A protein surface rich in alanine offers a binder little to grip, and charged residues around its edges make it costly to bury without suitable partners. This is the problem posed by a DUF5615 family PIN-like protein from Synechococcales, where the site combines helices bearing small and hydrophobic side chains with loops bearing acidic ones. The binder is a nanobody. All structures and binding effects described here are predicted by computation, and none has been measured.

Target sequence: MHVGLAGAKDAAVFAHALARDQIVVTVNVGDFIRLAATIEVHPGVIALREAGLSAEQQWLRVQSACQLIQQRKDTDLINRVLEIQSEAVDVWHEIPAS

Starting nanobody: QVQLVESGGGLVQAGGSLRLSCAASGSTSSIFLVGWYRQAPGKERELVAAILIRDDGTYYADSVKGRFTISRDNAKNTVYLQMNSLKPEDTAVYYCAARTRRDYRLYWGQGTQVTVSS

Folding the sequences together gives this model.
Amino acid sequence: MHVGLAGAKDAAVFAHALARDQIVVTVNVGDFIRLAATIEVHPGVIALREAGLSAEQQWLRVQSACQLIQQRKDTDLINRVLEIQSEAVDVWHEIPAS
Amino acid sequence: QVQLVESGGGLVQAGGSLRLSCAASGSTSSIFLVGWYRQAPGKERELVAAILIRDDGTYYADSVKGRFTISRDNAKNTVYLQMNSLKPEDTAVYYCAARTRRDYRLYWGQGTQVTVSS
């Protein structure tokens, strides 16, 4: 698990996360979905689409997403984007498609 | 199975340069990431640089930015770490490691010693 600082939108973010066995968390949903679609392998992305969240609320969403991932039998996030649309709504994408 | 062999380590004076090589053999087509790591005595192993084999992504630790360059030669299945402006604090055993799509396992080389004298 880890926290990437937002701002960098290039493949360096994914190289760093992959080398550290970390996933990427972002509020910049569109840019990271586009980046994920152009790269062969990325470590997994948790994308927070809900606007207006405080830092505390964002952290709670990330913690809930991590627990959801651990509760599913398939914990492999490679080339997957988990989009958190609201507190109770999540969407899984396979990007890039295998 | 992937096997990695590092080479290019040695003794060099501060301010000097070395180029490390990480040659991969075996099922190399499944490799998507190669990283260089280093470990000084009494310290934890740390990530130095990484490269996505088929993409343009590279990463460098802050302590080596501007001095080290990671690159690849896909025809030779080899990744390089060019180390310039070496400092005594760069002294460490340097390891390459590769991550594969097949099992996402990190395969390690045996390491090469780099010693930078003042």

Numbering runs sequentially along each chain rather than by an antibody scheme. At the outset, nanobody L33, L47, L52 and Y59 cover the target helix running through A15 to R20, while Y37 and R99 hydrogen-bond to its backbone. Nanobody F32, R54, D55 and R101 gather around target I39, E40 and V41, and Y104 reaches target I78. Every swap is made in the nanobody, and each mutant is compared with the reference, the highest-ranking design up to that point.

T58I, in CDR2, ranks higher and becomes the reference. Threonine only grazes target A12 and A15, and isoleucine does the same. A nonpolar side chain may suit the neighbourhood of these alanines or help shape the loop, but the contacts do not explain the gain.

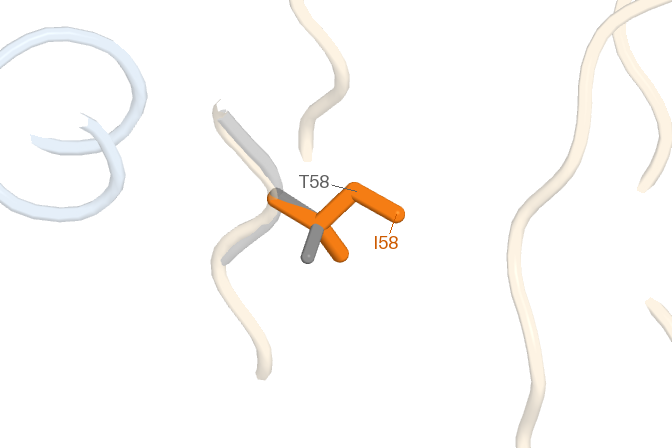
The T58I site, with no target residue near enough to draw; close-ups show the old side chain in gray, the new one in orange and target residues in blue. Dashes in these pictures mark polar contacts in a single prediction; the discussion ignores those that don't recur across predictions.

With A50V+G57D, predicted binding is far weaker, and the mutant cannot be placed reliably on the target. Both CDR2 residues lie at the fringe of contact, A50 by target A15 and A19, and G57 by target A11, A12 and A15. Added bulk or a charge beside these alanines could obstruct the approach, though the two effects cannot be separated.

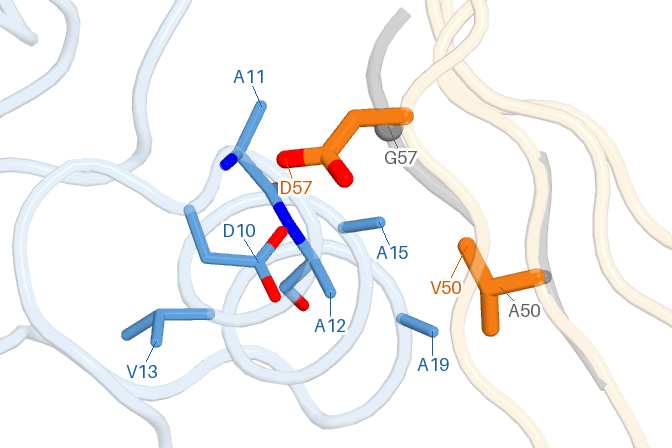
A50V+G57D laid onto the earlier pose, with target A11, A12, A15 and A19.

R54N+D56E ranks far lower. In the reference, R54 of CDR2 forms a salt bridge with target E40, while D56 only brushes target A11. Neutral asparagine cannot keep that charge pairing, a plausible cost, but the mutant has no dependable pose and the longer acid at 56 may also contribute.

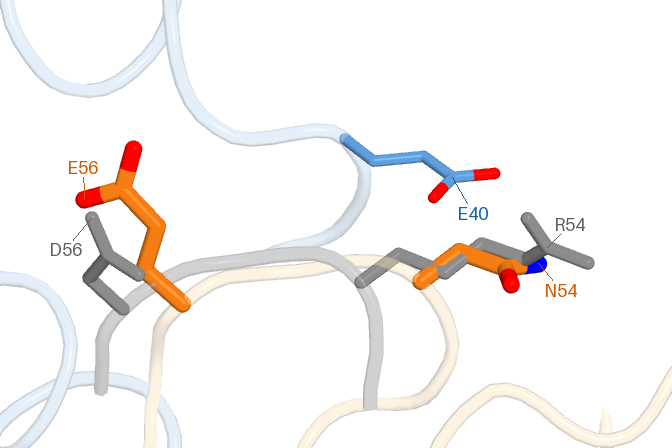
R54N+D56E shown with target E40.

G57M alone gives weaker predicted binding. Methionine reaches target A11 and I39, and nanobody L52 and Y59 pick up target L18 and A15 respectively, but nanobody L33 loses A15. The side chain seems to win its contacts by disturbing the existing fit, or by removing a backbone shape that glycine allows.

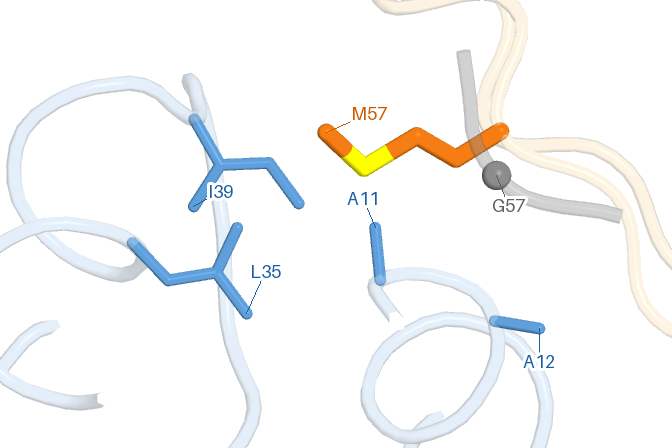
G57M among target A11, A12, L35 and I39.

For Y59L, the ranking falls steeply and no convincing complex emerges. The CDR2 tyrosine rests against target H16. Leucine is hydrophobic but shorter and branched, and probably cannot present the flat face that suits a histidine ring.

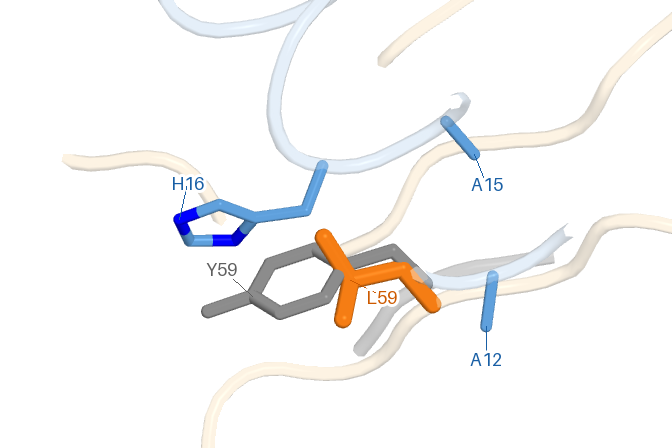
Y59L beside target A12, A15 and H16.

Y59H leaves predicted binding essentially unchanged, and the reference keeps its tyrosine. Histidine still lies against target H16. Taken with the leucine mutant, this suggests that an aromatic ring matters here and the tyrosine hydroxyl is dispensable.

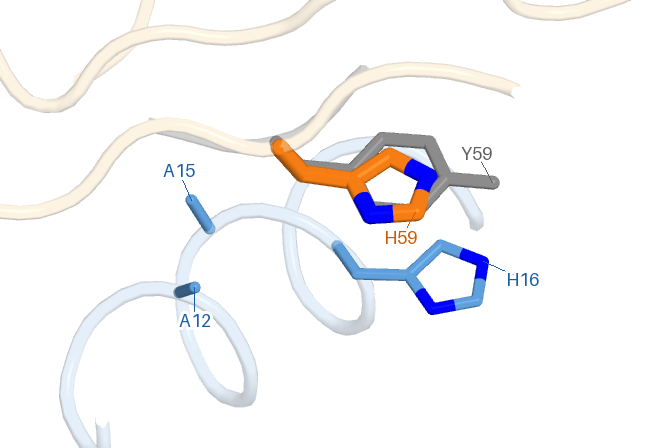
Y59H beside target A12, A15 and H16.

L52F ranks much lower, with no settled binding mode. This CDR2 leucine sits against target A15, whose short side chain brings it close to the helix. The larger, rigid phenylalanine is also nonpolar, so a mismatch of shape is the likely cause.

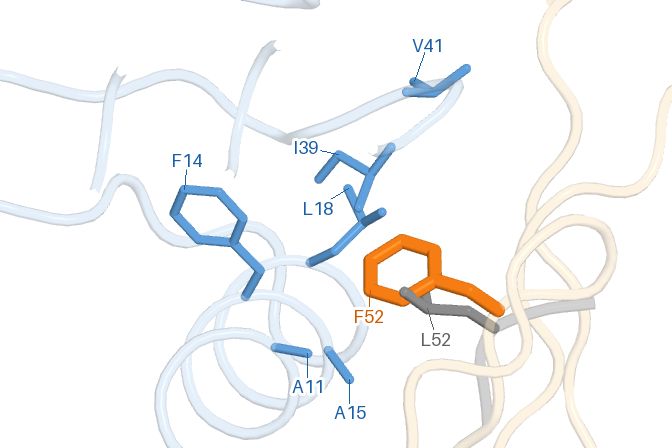
L52F with target F14, A15, L18 and I39.

Predicted binding weakens with F32I+D55Y. In CDR1, isoleucine keeps phenylalanine's contacts with target L18 and V41. In CDR2, tyrosine moves from target I39 to L35 and T38, removing the aspartate's like-charge approach to target E40 but also its hydrogen bond to the E40 backbone. Nanobody Y104 gains target L18 and P43 and a hydrogen bond to D21. The lost backbone bond may outweigh these gains, although neither swap is tested alone.

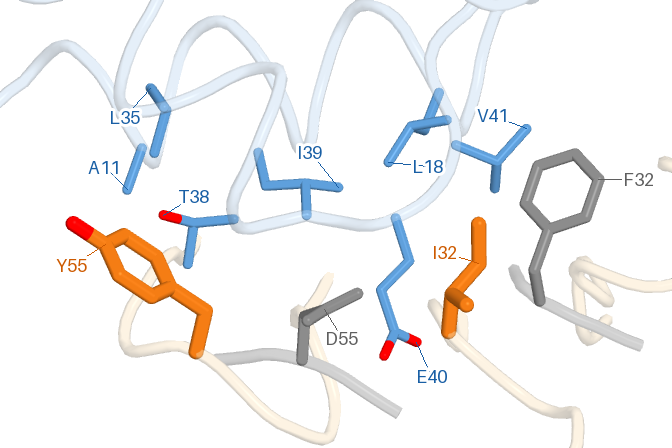
F32I+D55Y with target L18, L35, T38, I39, E40 and V41.

The mutant L33P+Y104F ranks far lower and has no trustworthy pose. L33 in CDR1 spans target A15, L18 and A19, and Y104 in CDR3 touches target I78. Proline would shrink that hydrophobic cover and constrain the backbone, making it the likelier culprit, but loss of the tyrosine hydroxyl cannot be excluded.

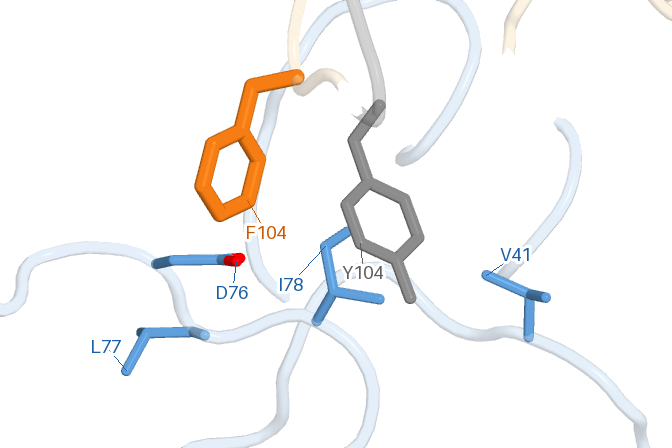
Y104F from L33P+Y104F, laid onto the earlier pose, with target V41, L77 and I78.

F32Y+D56G also has much weaker predicted binding. F32 lies against target L18 and V41, where an added hydroxyl might be buried without a partner. D56 has only a glancing contact with target A11, but glycine could loosen CDR2. With the mutant's position uncertain, both explanations remain open.

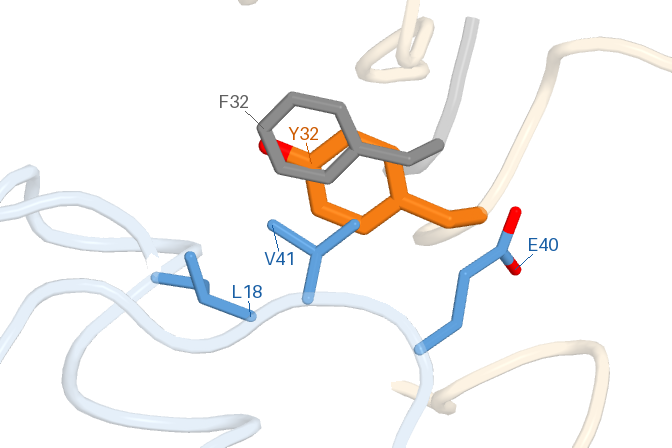
F32Y from F32Y+D56G, with target L18, E40 and V41.

L52D drops far below the reference, and its docking is unresolved. A carboxylate in place of the leucine on target A15 would have to shed water against a nonpolar surface. Together with L52F, this implies that position 52 needs both hydrophobicity and the right size.

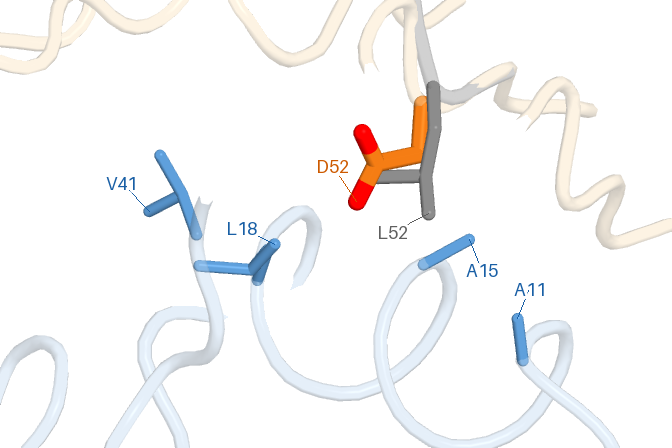
L52D laid onto the earlier pose, with target A11, A15, L18 and V41.

With D55T+G57R, predicted binding is far weaker and no reliable arrangement is found. The swaps alter the aspartate that touches target I39 and bonds to the E40 backbone, and put a long cation beside target A11, A12 and A15. Either could matter, though every mutant that replaces G57 has ranked lower, consistent with little room there.

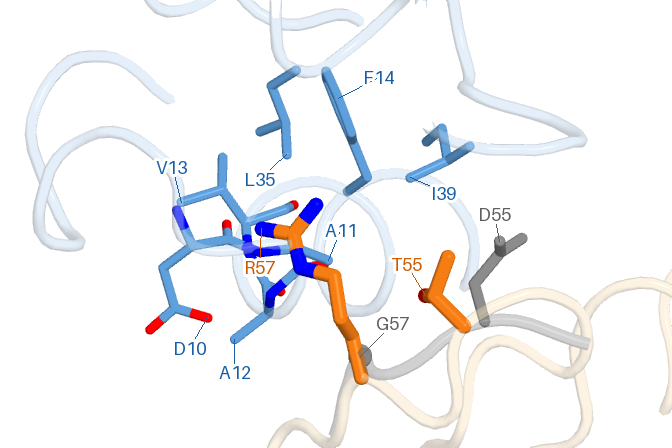
D55T+G57R laid onto the earlier pose, with target A11, A12, L35 and I39.

F32R+R101H ranks far higher and becomes the reference, retaining I58. Where phenylalanine touched target L18 and V41, arginine lies along I39 and V41, hydrogen-bonds to the I39 backbone and forms a salt bridge with E40. In CDR3, H101 gives up the old arginine's salt bridge but stays against target E40 and V41. Nanobody D55 leaves target I39 and E40, trading its backbone bond and the nearby like charge for a salt bridge with target R34 and contact with L35. Nanobody L52 adds target F14. Better charge pairing across the site probably explains the gain, which belongs to the two swaps together.

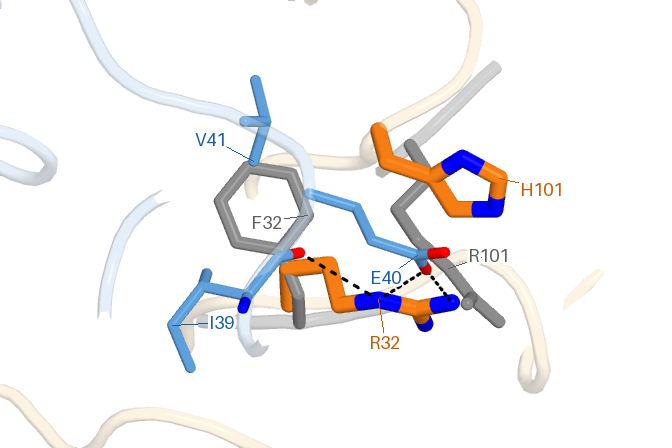
F32R+R101H with the old binder laid onto the new pose, beside target I39, E40 and V41.

I53M+Y104G gives far weaker predicted binding, without a credible pose. I53 in CDR2 scarcely meets target I39, whereas Y104 now hydrogen-bonds to target D21 and nestles against V41, P43 and I78. Glycine removes that entire side chain, the more obvious loss, although methionine may also disturb CDR2.

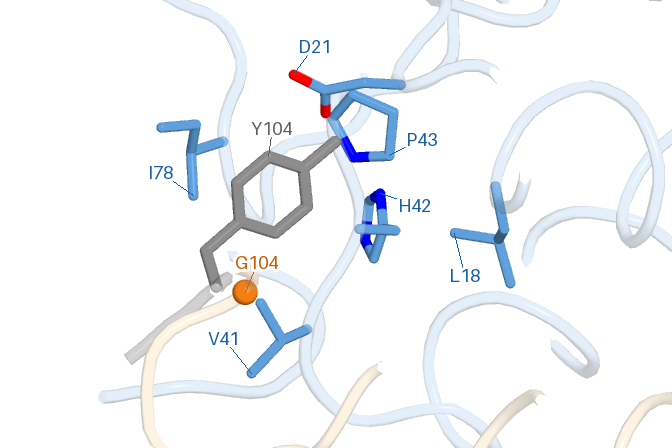
Y104G from I53M+Y104G, with target D21, V41, P43 and I78.

R32Y+I58T ranks much lower, and the model cannot place it with confidence. Tyrosine lacks the charge with which R32 pairs with target E40, and is unlikely to reproduce its bond to the I39 backbone. The return to threonine, at a position only skimming target A12, undoes an earlier gain, so both swaps may contribute.

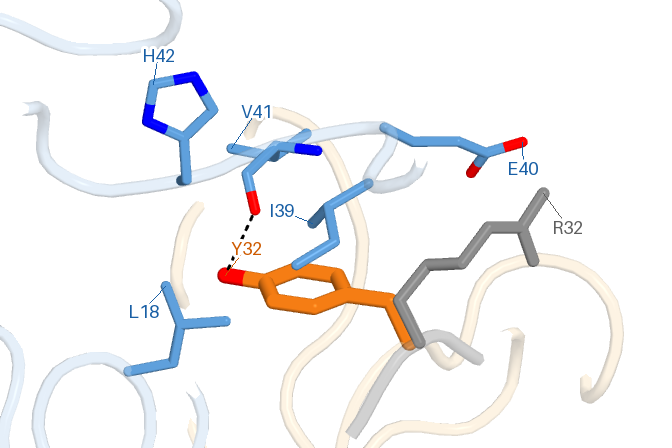
R32Y from R32Y+I58T, with target L18, I39, E40 and V41.

For R32S+D56A, predicted binding is weaker. Serine hydrogen-bonds to target E40 but loses arginine's salt bridge and its hold on I39 and V41. A56 just brushes target A11, where D56 had no steady contact. Nanobody L52 loses target F14 and I39, and D55 abandons target R34 for the E40 backbone, while Y104 gains target L18. This partial reversal suggests that R32 helps organize the wider interface, though the alanine's share is unknown.

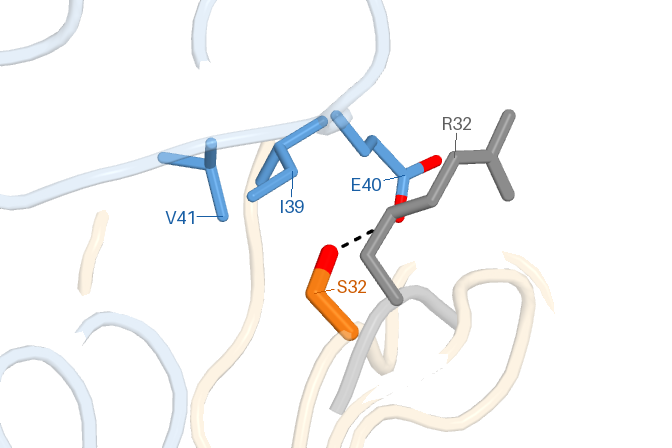
R32S from R32S+D56A, with target I39, E40 and V41.

The best design overall is therefore F32R+T58I+R101H. It ranks far higher than the starting nanobody, and its predicted interface carries moderate confidence.

Final nanobody: QVQLVESGGGLVQAGGSLRLSCAASGSTSSIRLVGWYRQAPGKERELVAAILIRDDGIYYADSVKGRFTISRDNAKNTVYLQMNSLKPEDTAVYYCAARTHRDYRLYWGQGTQVTVSS

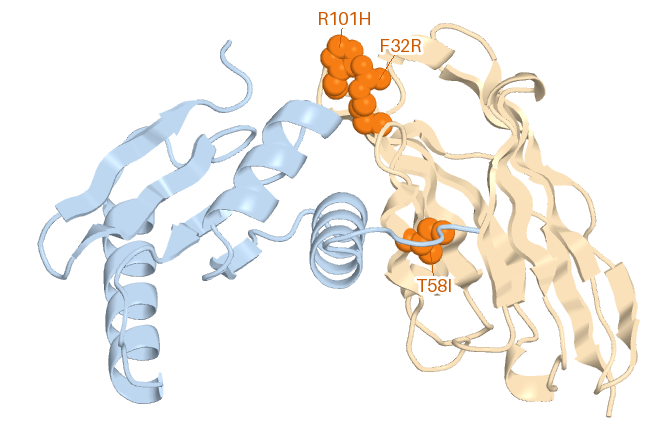
The whole final complex, with the target in pale blue, the binder in pale orange and side chains that differ from the start as orange spheres.

For this target, the predictions favor a close nonpolar fit over the helix, bordered by matched charges. Nanobody L33, L47 and L52 cover the stretch around target A15 and A19, with Y37 and R99 bonding to its backbone. Position 52 is best served by a medium-sized aliphatic side chain, 59 by an aromatic ring against target H16, and 57 by glycine. Isoleucine is preferred to threonine at 58, for reasons the contacts leave unclear. At the border, the favored arrangement has nanobody R32 and R54 pairing with target E40, H101 alongside, D55 pairing with target R34, and Y104 offering its hydroxyl to target D21 and its ring to V41, P43 and I78.

The predictions discourage extra bulk or an acid at 52, leucine at 59, and large side chains at 57. On the less direct evidence of paired swaps, they also argue against tyrosine at 32, proline at 33, and removing the charge at 54 or the ring at 104. Added contacts alone are a poor guide here, since they can come at the expense of the existing fit.